# Designing a minibinder against RsfS

A tryptophan projects from a strand of ribosomal silencing factor RsfS, from Candidatus Glassbacteria, into the site where a helical, 82-residue minibinder is placed. All structures and outcomes here are computed, and none has been tested by experiment.

Target sequence: MAGKRKPKGKLSDRKIRELVFSAGECCLEKKADEVVVLDLRKISDMTDYFLIAGGYTDIHVRAVAGHVMEALESRHKLTPWHVEGLEHGRWVLVDYVDFVVHVFQSETRKFYQLERLWSDARSYEIKDEEPLPGNKN

Starting binder: MEYESNEEFIEYVEKFIEELERGDPGLPAKILKELFKRFKEIYKEFEESEGSEESEELKEQLEFLRELLEAFIRFLEYRRRQ

Co-folded model of the target and the binder:
């Protein structure tokens, strides 16, 4: 019986981290809400990282997920292994094996307290940081 | 999915979780169990609402949670095929 083999990551931990944070920046480029990277390496064998992002509508959720896929392909030649939920745009799941991108509608995320599901993971928020050159008007 | 009633759906998800826990019960099982717990809680409230205005809100919540559960189950099934 051919055992299910998870593709072995040939990528270094540093490269995987670079890719997942790049995906997070792509979410911000499409104005995603509350973009977060979760480090799962100590709590799950399923994947190394989750990237979580919010959108306001099903259209927005699909746009965020689609942009991530287009950008990672063009910039890093990385395509998803599997995608779920894109058609409905309520919870889009883009599986890159070493990390998984989740794009939810933001109100769903808050109403169902979905963040509790991964409260054990170390998290890193990705924000649009304005340059801080100390300019005051 | 091959189930029509919420009870049939509940039975299916219970069996899926049992199988998942035997294999690799880490974070995926935790996520699925928490979503499923919320579904069952809302389902119980829905049955007790007896056609009140709350009943329609609860129905919408059940439909949404079912779609979330189904999407996550399909994701896990796809990984299992590899």
């Amino acid at each position: 019986m051919a055992g299910k083999r998870k593709p072995k990551g040939k990528l270094s931990d540093r490269k995987i981290r670079e890719l997942v944070f790049s995906a997070g920046e792509c979410c911000l480029e499409k104005k995603a809400d509350e973009v977060v990277v979760l480090d799962l390496r100590k709590i799950s064998d399923m994947t190394d990282y989750f990237l979580i992002a919010g959108g306001y509508t099903d259209i927005h959720v699909r746009a965020v997920a689609g942009h991530v896929m287009e950008a990672l392909e063009s910039r890093h030649k990385l395509t998803p292994w599997h995608v779920e939920g894109l058609e409905h745009g309520r919870w889009v799941l883009v599986d890159y094996v070493d990390f998984v991108v989740h794009v939810f509608q933001s109100e769903t995320r808050k109403f169902y307290q979905l963040e509790r599901l991964w409260s054990d993971a170390r998290s890193y928020e990705i924000k649009d940081e304005e340059p801080l050159p100390g300019n005051k008007n | 999915m091959e189930y029509e009633s919420n009870e049939e759906f509940i039975e299916y998800v219970e069996k899926f979780i049992e199988e998942l826990e035997r294999g690799d019960p880490g974070l995926p099982a935790k996520i699925l169990k928490e979503l499923f717990k919320r579904f069952k809680e809302i389902y119980k409230e829905f049955e007790e609402s007896e056609g009140s205005e709350e009943s329609e809100e609860l129905k919408e919540q059940l439909e949404f949670l079912r779609e979330l559960l189904e999407a996550f189950i399909r994701f896990l099934e796809y990984r299992r095929r590899q």

Each variant changes the incumbent, the best binder so far. In every contact, the binder's residue is named before its target partners.

## Around the target's Tyr112, Glu84 and Trp81

Problem 1. How would binding shift if the binder took on F64Q/L65I?

Solution. It would probably strengthen greatly, and this variant becomes the incumbent. On helix 3, Phe64 packs against the target's Arg90, Thr108 and Tyr112, whereas Gln64 keeps only Arg90. Ile65 retains leucine's contact with Tyr112, and the binder's Leu68 now reaches Thr108 and Tyr112. Removing the ring may let the helix settle closer, though neither change is tested alone.

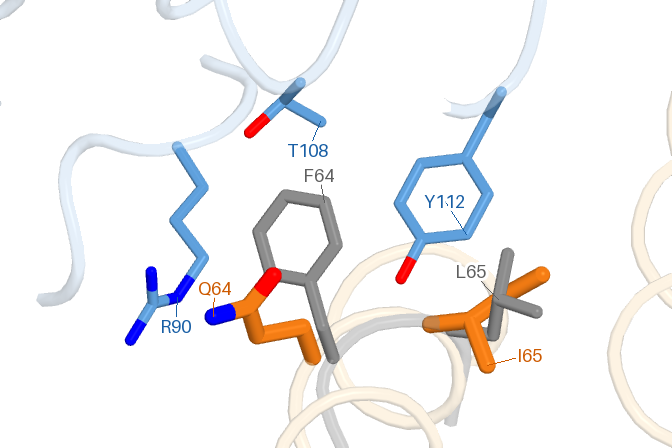
F64Q/L65I beside the target's Arg90, Thr108 and Tyr112, with old side chains gray, new ones orange and target residues blue. In every panel, a dashed line is a polar contact in that particular model; some don't hold up in repeat predictions, and the text doesn't count them.

Problem 2. Can Y43V/R74G be regarded as beneficial?

Solution. No, it is predicted to be inconsequential, so the incumbent stays. Position 43 has no lasting contact either way. Gly74 gives up arginine's salt bridge to the target's Glu84, and the binder's Leu27 and Ile31 leave Phe50. New contacts may compensate, including a hydrogen bond from Gln64 to Tyr112.

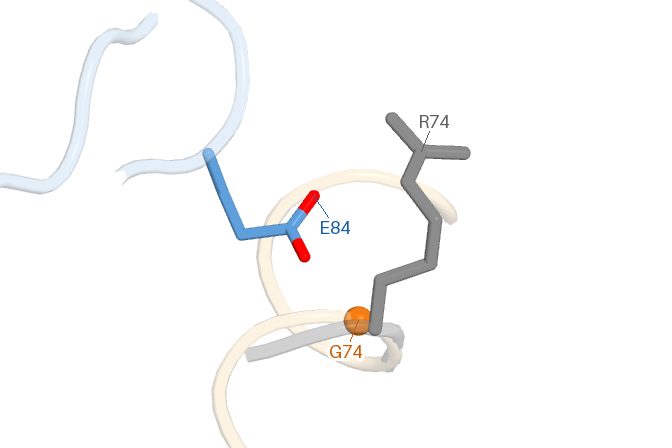
R74G beside the target's Glu84.

Problem 3. Would R38V/Y78F/Q82N be a gain or a loss?

Solution. A predicted gain, and all three changes carry forward. Val38 still packs on the target's Tyr112, Phe78 on Trp81 and His82, and Asn82 on Trp81. Elsewhere, Gln64 hydrogen-bonds to Tyr112 and Leu68 reaches Arg90. Removing Arg38, which starts out near the target's like-charged Arg116, may ease repulsion, but the credit cannot be divided.

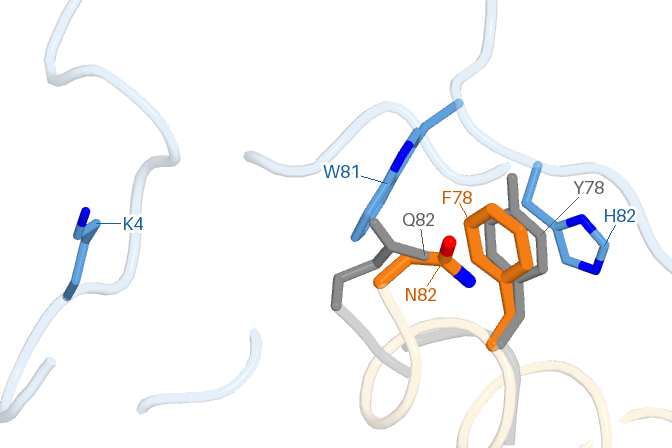
Y78F/Q82N with the target's Lys4, Trp81 and His82.

## Around the target's Leu40, Met46 and Asp95

Problem 4. Briefly: L27F/E56K/F75V and binding?

Solution. It sharply impairs predicted binding and is dropped. On helix 2, Phe27 extends leucine's contacts with the target's Leu40 and Phe50 to Ile43, Leu117 and Trp118. Position 56 stays off the interface. Phe75 lies against Met46, Leu93, Asp95 and Val100, but Val75 reaches only Leu93 and Glu84, probably leaving this largely hydrophobic patch underfilled.

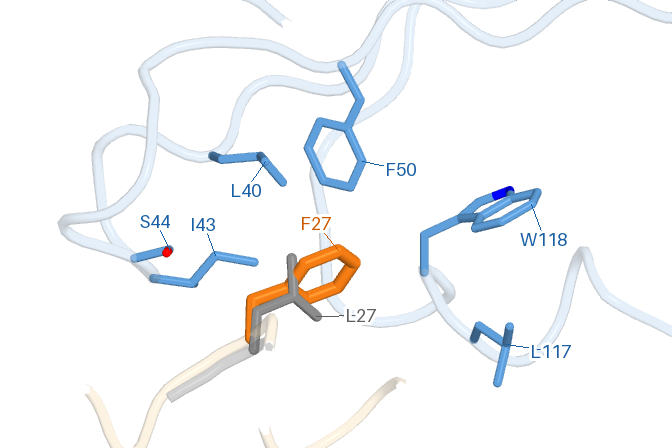
L27F among the target's Leu40, Ile43, Ser44, Phe50, Leu117 and Trp118.

Problem 5. Does E34R/R79Q/N82F confer improved recognition?

Solution. No, predicted recognition worsens greatly, and the incumbent stands. The variant has no reliable placement, so only the old contacts can be read. Glu34 packs on the target's Leu117, and Asn82 on Trp81. Arg79 pairs with Asp95, hydrogen-bonds to the backbone of Met46 and Val97, and packs on Met46 and Trp81. Shorter, neutral glutamine is unlikely to replace that network.

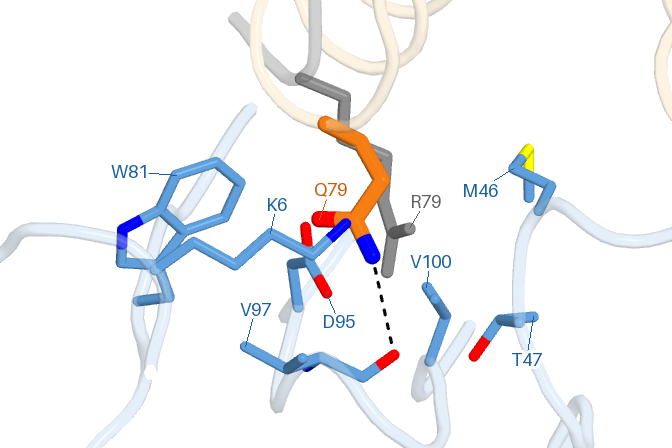
R79Q with nearby target residues, including Met46, Trp81, Asp95 and Val97.

Problem 6. Does the R74A/F75V variant lose affinity?

Solution. Yes, much predicted affinity is lost, and it is set aside. Ala74 touches the target's Glu84 without a salt bridge, while Val75 again misses Met46, Asp95 and Val100. Since variant 2 tolerates losing Arg74, the missing ring is the likelier cause.

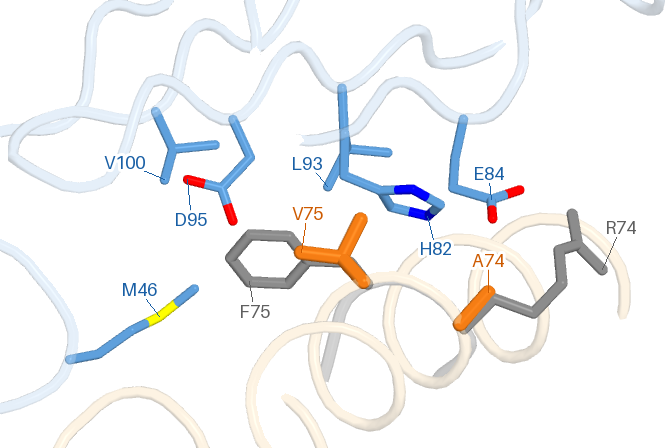
R74A/F75V with the target's Met46, His82, Glu84, Leu93, Asp95 and Val100.

Problem 7. How would binding shift with D24G/L27F?

Solution. It would probably not shift, leaving the incumbent in place. Loop position 24 makes no lasting contact as either residue. Phe27 adds the target's Ile43 and Trp118 to Leu40 and Phe50 without evident benefit. Its tolerance here further implicates F75V in variant 4.

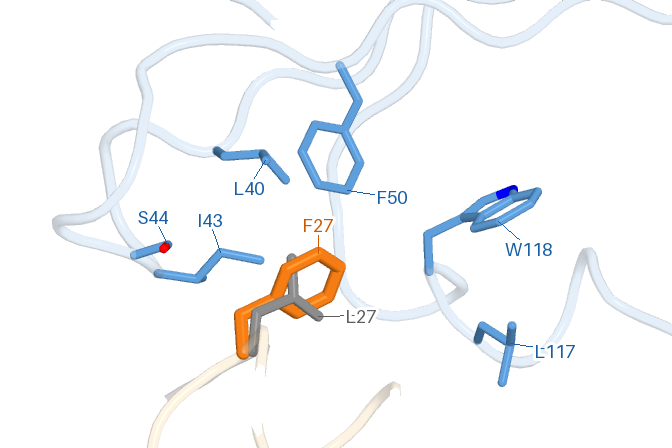
L27F with the target's Leu40, Ile43, Ser44, Phe50, Leu117 and Trp118.

Problem 8. Can E67Q/F72M/R79G be regarded as beneficial?

Solution. No, it is predicted to be highly detrimental and is discarded. Again the binder cannot be placed with confidence. The changes remove Glu67's charge opposite the target's Arg90, Phe72's ring against Trp91 and Leu93, and Arg79's entire side chain. Glycine may also loosen the helix. Both variants lacking Arg79 fare this way, which suggests an anchor without isolating it.

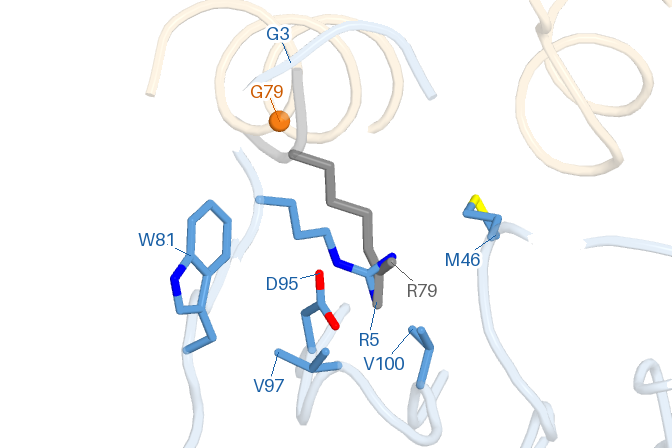
R79G with nearby target residues, including Met46, Trp81, Asp95 and Val97.

## Around the target's Leu117, Trp91 and His82

Problem 9. Would K30R/L76F be a gain or a loss?

Solution. A large predicted loss, so neither change is kept. Arg30 preserves lysine's salt bridge to the target's Asp120 and adds a hydrogen bond to Leu117's backbone. Phe76 reaches Met46, where leucine has no lasting contact. However, the binder's Leu35 leaves Trp91, and Gln64 and Leu68 leave Arg90, suggesting that the helices shift.

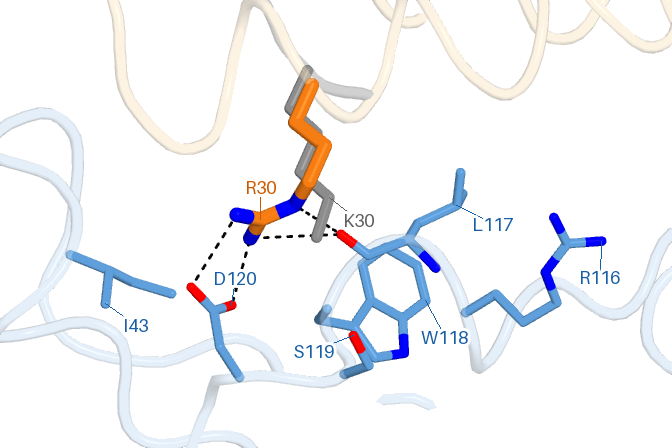
K30R with nearby target residues, including Leu117 and Asp120.

Problem 10. Briefly: P28V/L76V/F78Q and binding?

Solution. It badly impairs predicted binding, and the incumbent remains. Val28 keeps proline's contact with the target's Met46, which Val76 also touches. Gln78 holds Trp81 but loses His82, plausibly for want of a flat ring. The binder's Leu68 also leaves Arg90 and Thr108, and Phe72 leaves Leu93.

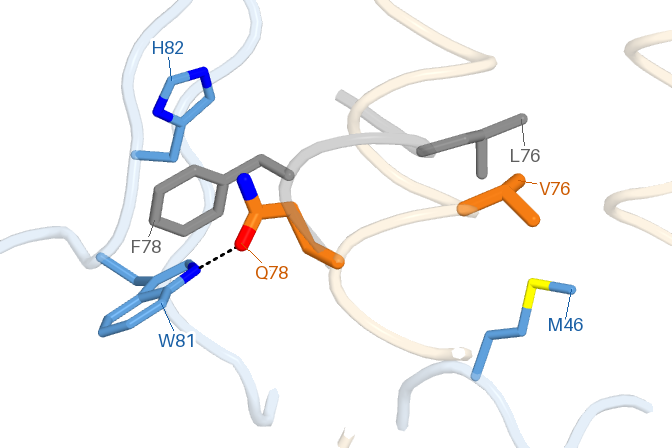
L76V/F78Q with the target's Met46, Trp81 and His82.

Problem 11. Does K30Y/F78T confer improved recognition?

Solution. No, predicted recognition worsens, and the variant is dropped. Tyr30 trades the salt bridge to the target's Asp120 for packing on Leu117. Thr78 keeps only His82, and the binder's Arg79 and Asn82 also leave Trp81. As with glutamine, position 78 no longer spans both target rings, though the lost charge pair may matter too.

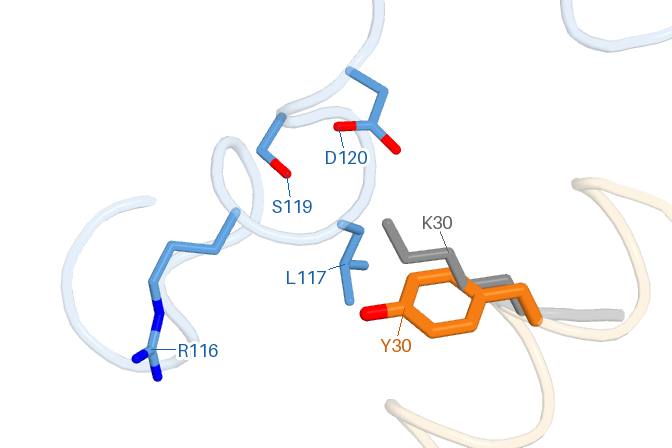
K30Y with the target's Arg116, Leu117, Ser119 and Asp120.

Problem 12. Does the I31Q/L76Y variant lose affinity?

Solution. Yes, predicted affinity falls steeply, and it is not adopted. Ile31 packs on the target's Phe50, Leu117 and Trp118, but Gln31 keeps only Leu117. A polar amide probably suits this greasy surface poorly. Tyr76 reaches Met46, while Leu35 loses Trp91 and Leu68 loses Arg90 and Thr108.

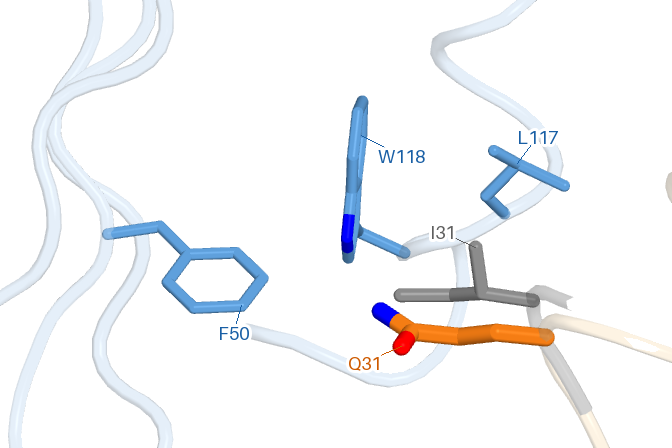
I31Q with the target's Phe50, Leu117 and Trp118.

Problem 13. How would binding shift with L35F/R74H/L76F?

Solution. It would likely weaken greatly, so the incumbent stays. Phe35 keeps the target's Leu117 but exchanges Trp91 for Leu114. His74 merely grazes Glu84, losing the salt bridge, and Phe76 again meets Met46. Gln64 loses its hydrogen bond, and Leu68 leaves Arg90 and Thr108, as though added bulk displaces helix 3.

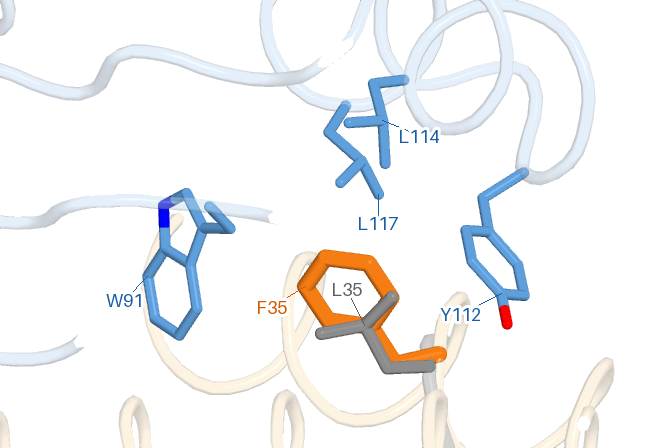
L35F with the target's Trp91, Tyr112, Leu114 and Leu117.

Problem 14. Can P28I/L35F be regarded as beneficial?

Solution. No, it is predicted to be strongly detrimental and is left behind. Ile28 adds the target's Phe50 to Met46. Phe35 keeps Trp91 and trades Leu117 for Tyr112 and Leu114, while the binder's Gln61 and Gln64 lose their hydrogen bonds to Tyr112. Both Phe35 variants disturb this region, hinting at crowding, although losing proline could also contribute.

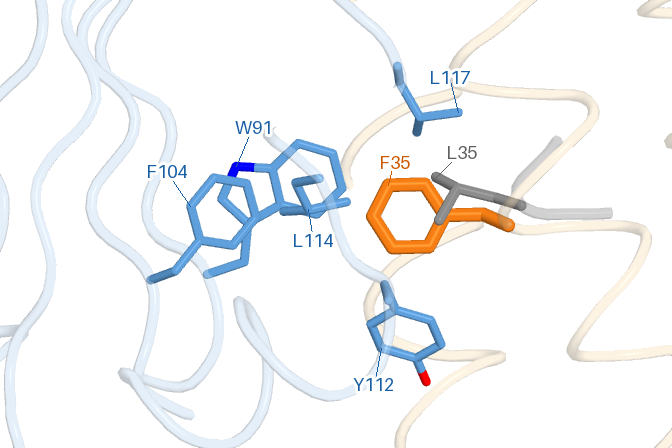
L35F among the target's Trp91, Phe104, Tyr112, Leu114 and Leu117.

## Around the target's Glu84, His88 and Arg90

Problem 15. Would D24G/G26N/A71T be a gain or a loss?

Solution. A predicted gain, making this the incumbent. Loop positions 24 and 26 have no lasting contacts before or after. Ala71 only brushes the target's Glu84, Trp91 and Leu93, whereas Thr71 packs on Glu84, and the binder's Glu67 adds packing on Arg90. Threonine may fill a small gap beside a polar residue, but the contacts cannot reveal what the loop contributes.

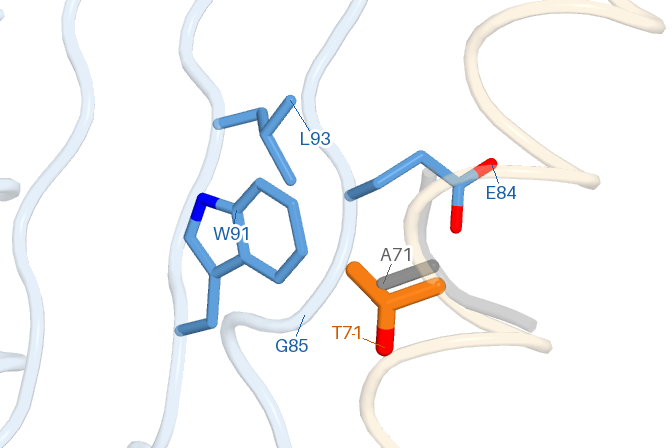
A71T with the target's Glu84, Gly85, Trp91 and Leu93.

Problem 16. Briefly: L27F/E67I/F75V and binding?

Solution. It impairs predicted binding and is not kept. Phe27 again broadens its packing, and Thr71 gains a hydrogen bond to the target's His88. Ile67 keeps His88 but loses glutamate's salt bridge and packing with Arg90, while Val75 once more abandons Met46, Asp95 and Val100. These losses apparently outweigh the additions.

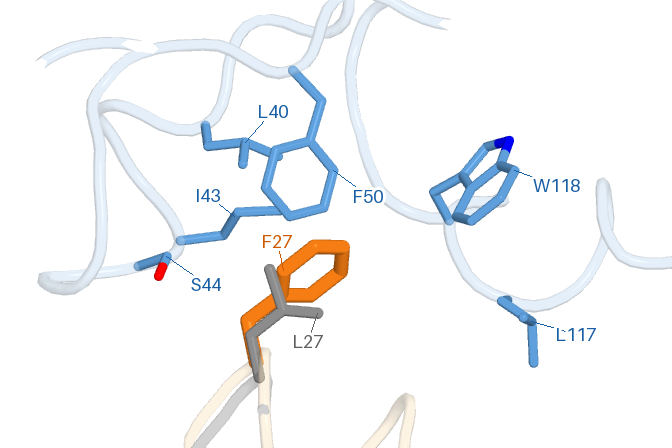
L27F beside the target's Leu40, Ile43, Ser44, Phe50, Leu117 and Trp118.

## What the target wants

The best design is variant 15, carrying D24G/G26N/R38V/F64Q/L65I/A71T/Y78F/Q82N. Its interface is modelled with confidence, and its predicted binding far exceeds that of the starting binder.

Final binder: MEYESNEEFIEYVEKFIEELERGGPNLPAKILKELFKVFKEIYKEFEESEGSEESEELKEQLEQIRELLETFIRFLEFRRRN

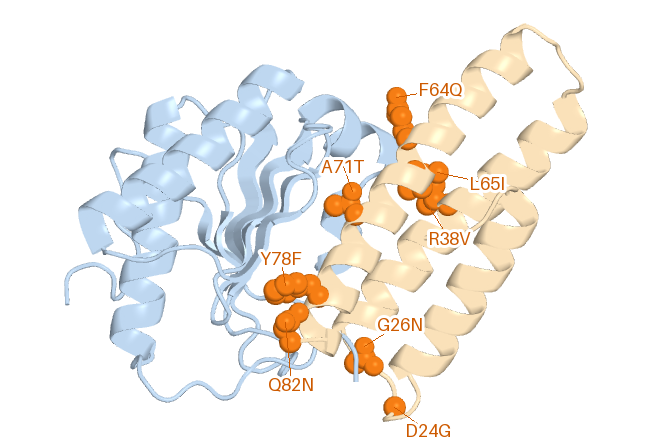
The final complex, with the target pale blue, the binder pale orange and side chains that differ from the start as orange spheres.

On helix 3, the predictions favor a ring at 75 against the target's Met46, Leu93 and Val100, another at 78 across Trp81 and His82, and Arg79 pairing with Asp95 and the nearby backbone. They favor Gln64, Ile65 and Leu68 around Tyr112, with Leu68 and Phe72 against Trp91, an acid at 67 facing Arg90, and threonine at 71 beside Glu84.

On helix 2, they favor aliphatic side chains at 31, 35 and 38, covering the target's Phe50, Trp91, Leu117 and Tyr112, and a positive charge at 30 facing Asp120. Position 27 accepts leucine or phenylalanine, and the salt bridge from 74 appears dispensable.

They disfavor shrinking Phe75, replacing Arg79 or the ring at 78, making 31 polar, enlarging 35, and replacing Pro28 or Leu76. Because changes come in groups, each preference is an inference. Extra contacts repeatedly fail to improve predicted binding when established ones are lost.